Client: What stands out at this site on the CsgH-like domain-containing protein from Noviherbaspirillum?

Consultant: An arginine on a target loop, touched by two loops of our nanobody, next to strands that display a tryptophan and a tyrosine. Every structure and binding change here is computed, and none is confirmed by measurement.

Client: The target sequence is: MVADADLQVWLDSTPGGGQMVMVPYVKSVNDVRLGFRMDVLQQAGAGTSRISQQGQITALAARPTRLGQVTVSVQPDANCKVELTLKRDGQGESTYRFDCTGKPAPVT

The starting nanobody is: QVQLQESGGGLVQPGGSLRLSCAASGDIFSIALPGWYRQSPGKQRELVATIFPSGRTDHVYSVKGRFTISRENAKNAWYLQMNSLKPEDTGVYYCHAELFSFGESWGQGTQVTVSS

Backbone model:
Amino acid sequence: MVADADLQVWLDSTPGGGQMVMVPYVKSVNDVRLGFRMDVLQQAGAGTSRISQQGQITALAARPTRLGQVTVSVQPDANCKVELTLKRDGQGESTYRFDCTGKPAPVT
Amino acid sequence: QVQLQESGGGLVQPGGSLRLSCAASGDIFSIALPGWYRQSPGKQRELVATIFPSGRTDHVYSVKGRFTISRENAKNAWYLQMNSLKPEDTGVYYCHAELFSFGESWGQGTQVTVSS
């Protein structure tokens, strides 16, 4: 079974006050227990920062479910991207990529 | 510490319209996910619509194209415009907020009755 067939996944991004608040969501066809990992990579000037969150959550059928929250400072000319990995019991991992404005990013 | 108050419910004929309002007070910056639920007689409470901070919305299939959630950040309020109402839309409608802490806040509910 392909995990993407039963899941909708998106990143909700809200700028404000010099910051970007990023919240990944999932909406599942069925009740499901999910493991998740969110990695936020921000490249600015001479440095790269990486913020990681992980955990487990139960997504109830048809209800949008928040998978955590990361806030970063908006930096000029910074490259900012998000990788979200989801895992269901007995299934492989699915990886979803976004820029920090919430647009899906190329797999490569 | 978030308090929610609904208004706008009532009795309406099939095909009619109502607009529900939810006013939020207290720690309004703790609200992550505004929404509306409803409970019909003999059924479990169900999610009707959600609006996300980005402006994206989600609606339960049975109301898609008929109901629209919207929000007005300056007034700390969100709304449910209900058009083309059907008898099966009858129930108690609750405004709801999921908090960034994963807590929840609920309004007291407002009755919507769609009857000839």
């Amino acid at each position: 079974m392909v995990a993407d067939a039963d899941l909708q996944v998106w990143l909700d991004s809200t700028p404000g006050g010099g910051q970007m608040v990023m919240v990944p969501y999932v909406k599942s066809v069925n009740d499901v227990r999910l493991g998740f990992r969110m990695d936020v990579l921000q490249q600015a000037g001479a440095g790269t920062s990486r913020i990681s969150q992980q955990g487990q959550i139960t997504a109830l059928a048809a209800r949008p479910t928040r998978l955590g929250q990361v806030t970063v400072s908006v930096q000029p000319d910074a490259n900012c991207k998000v990788e979200l990995t989801l895992k269901r019991d007995g299934q492989g991992e699915s990886t979803y990529r976004f820029d920090c404005t919430g647009k899906p990013a190329p797999v490569t | 510490q978030v308090q929610l108050q609904e208004s706008g419910g009532g009795l309406v004929q099939p095909g009619g319209s109502l607009r529900l309002s939810c006013a939020a007070s207290g720690d309004i910056f703790s609200i992550a996910l505004p929404g509306w639920y409803r409970q019909s007689p003999g059924k479990q409470r169900e999610l009707v619509a959600t609006i996300f901070p980005s402006g994206r919305t989600d609606h339960v299939y049975s109301v898609k194209g008929r109901f629209t959630i919207s929000r007005e950040n300056a007034k700390n309020a969100w709304y449910l415009q209900m058009n083309s109402l059907k008898p099966e839309d009858t129930g108690v409608y609750y405004c709801h907020a999921e908090l960034f802490s994963f807590g929840e806040s609920w309004g007291q509910g407002t009755q919507v009755t769609v009857s000839s």

How do they meet?

Consultant: Numbering runs sequentially along each chain, without an antibody scheme. That arginine is target Arg66. It lies against binder Ala32 and Phe102, forms a salt bridge with Glu98, and hydrogen-bonds to the backbone of Leu99 and Phe100. In CDR2, binder Phe52 rests on target Trp10, Tyr25 and Pro64, binder Ser54 hydrogen-bonds to target Asp12, and binder Asp58 pairs with target Lys27. Each mutant is compared with the parent sequence, meaning the best design so far.

Client: Does Pro53Trp + Phe102Ser make this binder stickier to the target?

Consultant: No, it is predicted to be less sticky. In the parent, CDR2's Pro53 grazes target Asp12, Thr14 and Tyr25, while CDR3's Phe102 covers Arg66. The mutant has no reliable pose. Losing that aromatic cover could hurt, but either swap may be responsible.

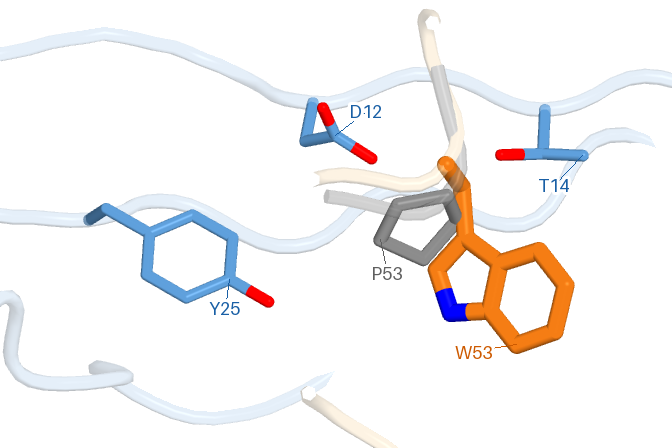
Pro53Trp is laid onto the parent's pose near Asp12, Thr14 and Tyr25, with the old side chain gray, the new one orange and target residues blue. The close-ups each come from a single predicted structure, whose polar contacts are dashed; the description keeps to bonds found in a majority of the models.

Client: Does Phe52Trp + Arg56His cost us anything in binding?

Consultant: Yes, the model expects a loss. Both original CDR2 residues lean on target Trp10, and the mutant cannot be placed confidently. A larger ring at 52 may fit poorly, or histidine may lack arginine's reach.

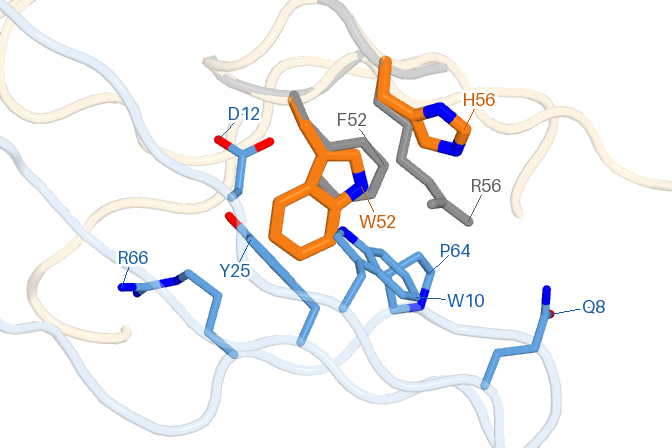
Phe52Trp + Arg56His is overlaid on the parent's pose, with target Trp10, Tyr25 and Pro64 among the residues shown.

Client: Real talk, is Ser101Phe bad news?

Consultant: Yes, predicted binding suffers. Ser101 in CDR3 only brushes target Arg66, and phenylalanine leaves the pose uncertain. So faint a contact doesn't explain the loss.

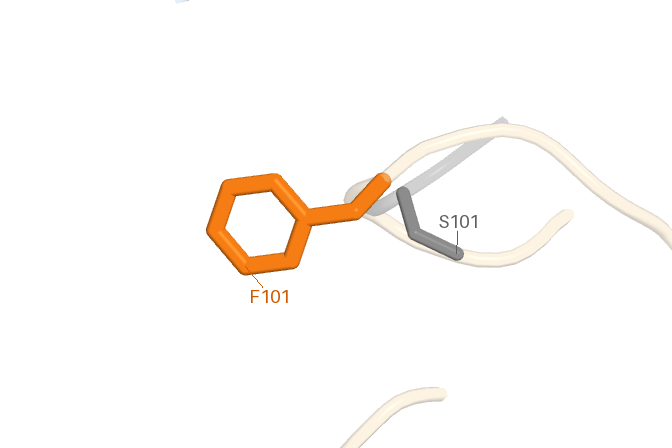
Ser101Phe is shown with no target residue close enough to draw.

Client: Is Glu98Thr worth pursuing?

Consultant: No, it is predicted to bind worse. Glu98 gives CDR3 its salt bridge to target Arg66, and no dependable pose emerges without it. Threonine is shorter and uncharged, so it presumably cannot replace that pairing.

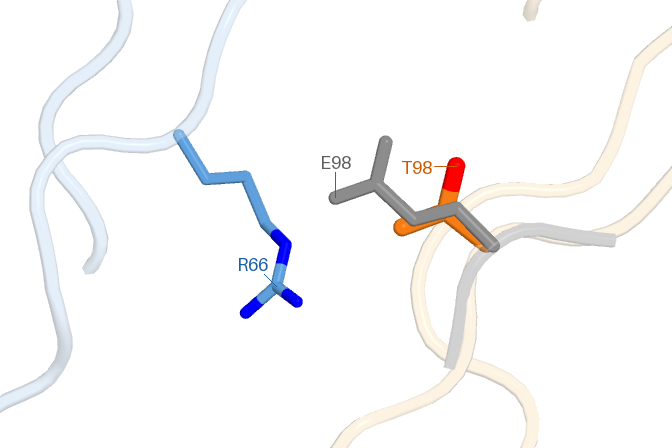
Glu98Thr is superimposed on the parent's pose beside target Arg66.

Client: Does Phe29Arg + Ala32Leu make it stickier?

Consultant: Yes, stickier in the prediction, and this becomes the parent sequence. Both swaps are in CDR1. Position 29 makes no lasting target contact either way, while Leu32 meets Arg66 as alanine did, perhaps offering more surface to its hydrocarbon stem. Framework Leu47 loses contact with target Arg63. Neither swap can take the credit alone.

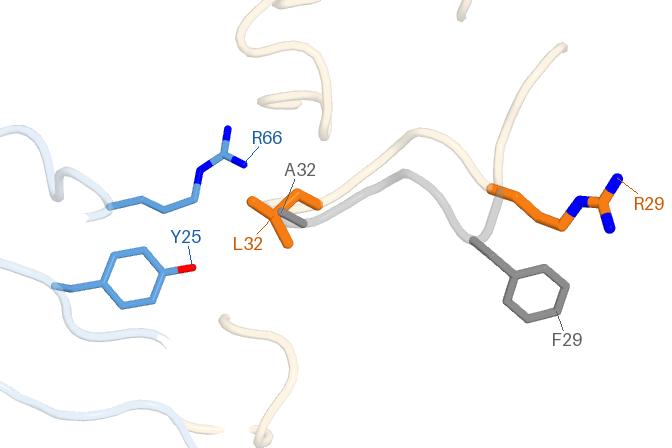
Ala32Leu and Phe29Arg appear with target Tyr25 and Arg66.

Client: Does Phe102Ile cost us anything?

Consultant: Yes, computed binding falls. Isoleucine fails to keep phenylalanine's contact with target Arg66, and that arginine also loses its salt bridge to Glu98 and its hydrogen bond to the Leu99 backbone. A flat ring against the arginine seems to steady the whole arrangement.

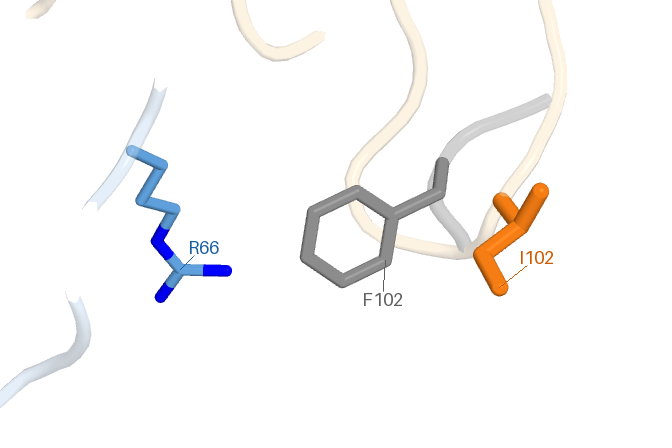
Phe102Ile is shown beside target Arg66.

Client: Is Pro53Ala bad news?

Consultant: No, the prediction is about neutral, and the parent sequence stays. Proline only skims target Asp12 and Thr14. Alanine frees a backbone NH, which proline lacks, and gains a backbone hydrogen bond to Asp12, evidently too little on its own.

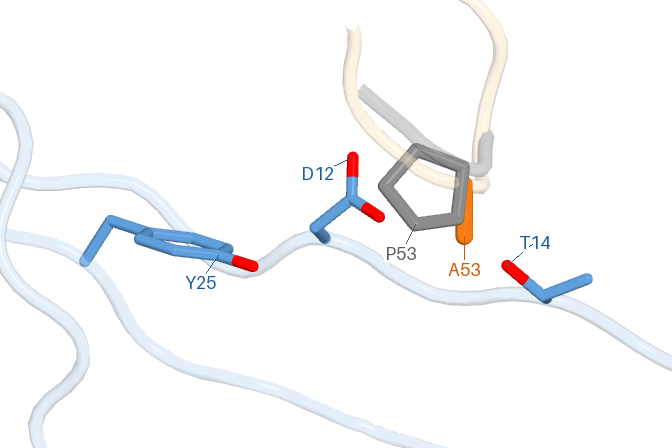
Pro53Ala sits near target Asp12, Thr14 and Tyr25.

Client: Is Leu32Gln + Leu33Ile worth pursuing?

Consultant: No, modelled binding is worse. In CDR1, position 32 still touches target Arg66 and position 33 still touches Tyr25, so the contacts don't explain it. Glutamine's polarity or isoleucine's branching might suit the surface less well.

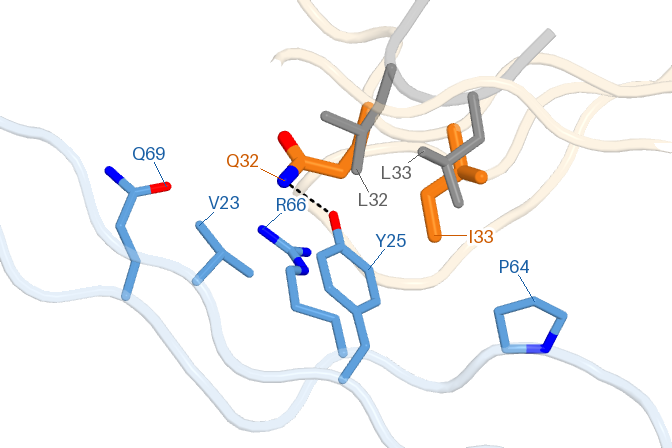
Leu32Gln + Leu33Ile is drawn with target residues including Val23, Tyr25 and Arg66.

Client: Does Leu33Tyr make it stickier?

Consultant: No, it is expected to be far less sticky. Leucine nestles against target Tyr25, whereas tyrosine yields no trustworthy pose. There is probably too little room for the ring.

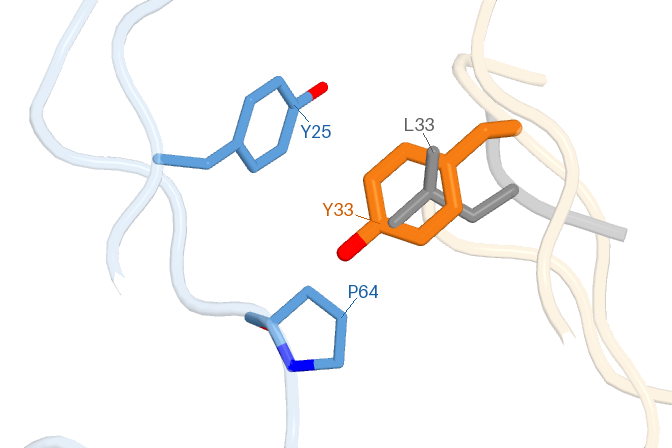
Leu33Tyr appears with target Tyr25 and Pro64.

Client: Does Pro53Arg cost us anything?

Consultant: No, it brings a large predicted gain and becomes the parent sequence. Where proline hardly met the target, arginine makes a backbone hydrogen bond to Asp12 and another hydrogen bond to Thr14. Leu47 regains target Arg63, while Leu33 eases off Tyr25. Alanine had the backbone bond too, so the long polar side chain likely makes the difference, perhaps helped by its positive charge near Asp12.

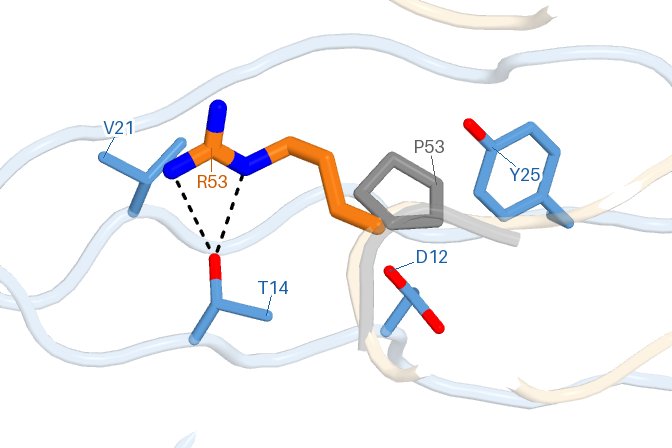
Pro53Arg is shown among target Asp12, Thr14, Val21 and Tyr25.

Client: Is His96Asn + Leu99Asp bad news?

Consultant: Yes, predicted binding suffers badly. In CDR3, His96 just reaches target Arg63, and asparagine has no steady contact. Leu47 loses Arg63 as well. Asp99 keeps leucine's backbone bond to Arg66. These modest changes hardly account for so large a drop, though the swaps might disturb the loop's shape.

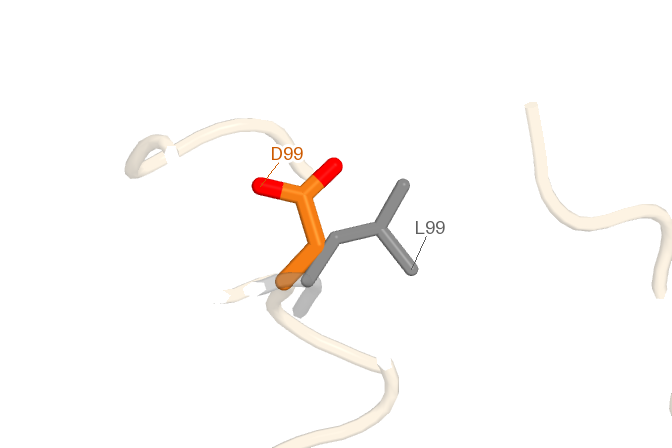
Leu99Asp is shown with no target residue near enough to include.

Client: Is Leu33Tyr worth pursuing with Arg53 in place?

Consultant: No, it is again predicted to bind far worse, with no convincing pose. Leu33 only grazes target Tyr25 in this parent, but a light contact apparently doesn't mean spare room.

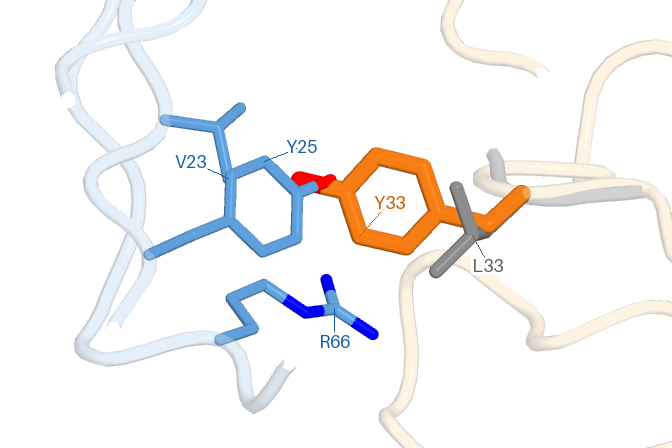
Leu33Tyr is laid onto the parent's pose near target Val23, Tyr25 and Arg66.

Client: Does Leu32Ile + Leu33Ser make it stickier?

Consultant: No, about equally sticky by prediction, so we keep the parent sequence. Ile32 retains target Arg66 and adds Val23, while Ser33 brushes Tyr25 as leucine did. Binder Arg53 and Phe100 pick up target Val21, and Phe100's backbone bond moves from Arg66 to Gln69. A small residue at 33 seems tolerable, at least beside Ile32.

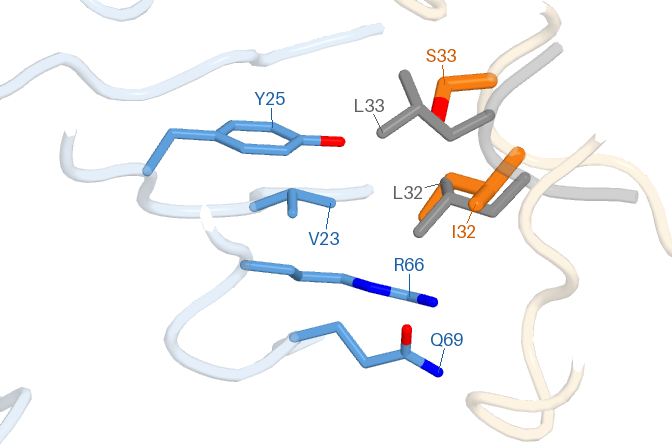
Leu32Ile + Leu33Ser appears with target Val23, Tyr25, Arg66 and Gln69.

Client: Does Arg53Asn + Phe102Trp cost us anything?

Consultant: Yes, binding is lost in the model. Asn53 touches target Thr14 but makes neither of arginine's hydrogen bonds. Trp102 still covers Arg66, while a salt bridge between binder Glu104 and target Arg63 disappears. I suspect position 53, though the swaps aren't separated.

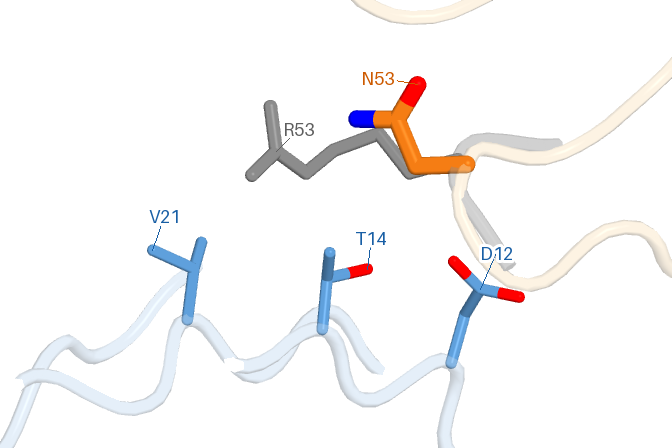
Arg53Asn is drawn near target Asp12, Thr14 and Val21.

Client: Is Arg53Ala + Phe102Tyr bad news?

Consultant: Yes, predicted binding declines. Ala53 keeps the backbone bond to target Asp12 but gives up the bond to Thr14, and Tyr102 lies on Arg66 as phenylalanine did. Alanine earlier only matched proline, so removing arginine is the likelier cause.

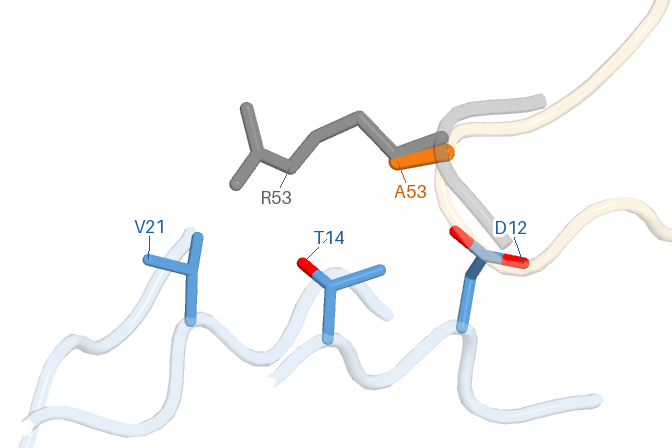
Arg53Ala is shown with target Asp12, Thr14 and Val21.

Client: Is Pro34Asn + Phe102Tyr worth pursuing?

Consultant: Yes, it is predicted to bind better, and both swaps are kept. Position 34 in CDR1 has no steady target contact before or after, but neighbouring Leu33 settles back onto target Tyr25. Tyr102 preserves the ring against Arg66. Replacing proline may let CDR1 adjust, though either swap could supply the gain.

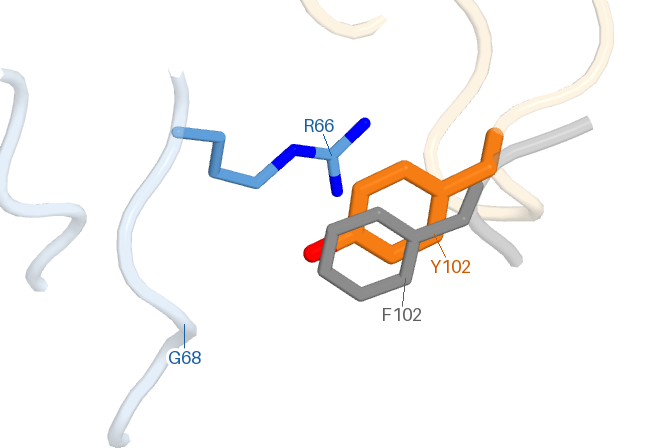
Phe102Tyr appears beside target Arg66 and Gly68.

Client: Which design comes out best overall?

Consultant: That last mutant, carrying Phe29Arg + Ala32Leu + Pro34Asn + Pro53Arg + Phe102Tyr. It is predicted to bind far better than the start, with a confidently modelled interface.

Its sequence is: QVQLQESGGGLVQPGGSLRLSCAASGDIRSILLNGWYRQSPGKQRELVATIFRSGRTDHVYSVKGRFTISRENAKNAWYLQMNSLKPEDTGVYYCHAELFSYGESWGQGTQVTVSS

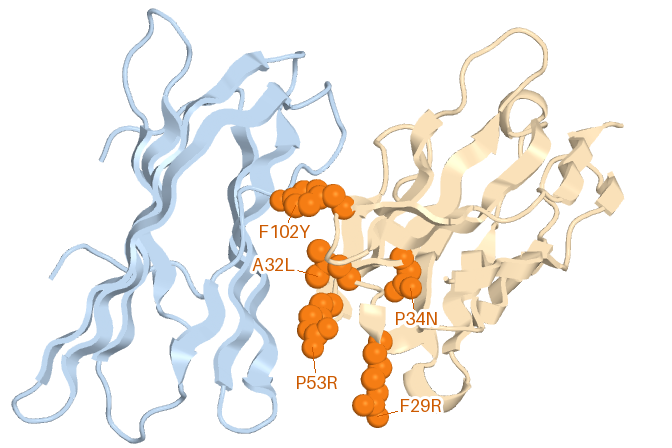
The whole final complex shows the target in pale blue and the binder in pale orange, with side chains that differ from the start as orange spheres.

Client: So what does this target want from a binder?

Consultant: The predictions favor surrounding target Arg66 with an acid at binder 98, an aromatic ring at 102, a medium aliphatic side chain at 32, and backbone hydrogen bonds from 99 and 100. Along the strands, they favor arginine at binder 53, reaching target Asp12 and Thr14, and leucine at 33 against Tyr25. Binder Phe52 and Arg56 on target Trp10, Ser54 on Asp12, and Asp58 on Lys27 persist in the best design, though none was changed alone.

They disfavor tyrosine at binder 33 most clearly, along with phenylalanine at 101, threonine at 98 and isoleucine at 102. Also avoid giving up Arg53, or making the paired swaps Phe52Trp + Arg56His, Leu32Gln + Leu33Ile or His96Asn + Leu99Asp.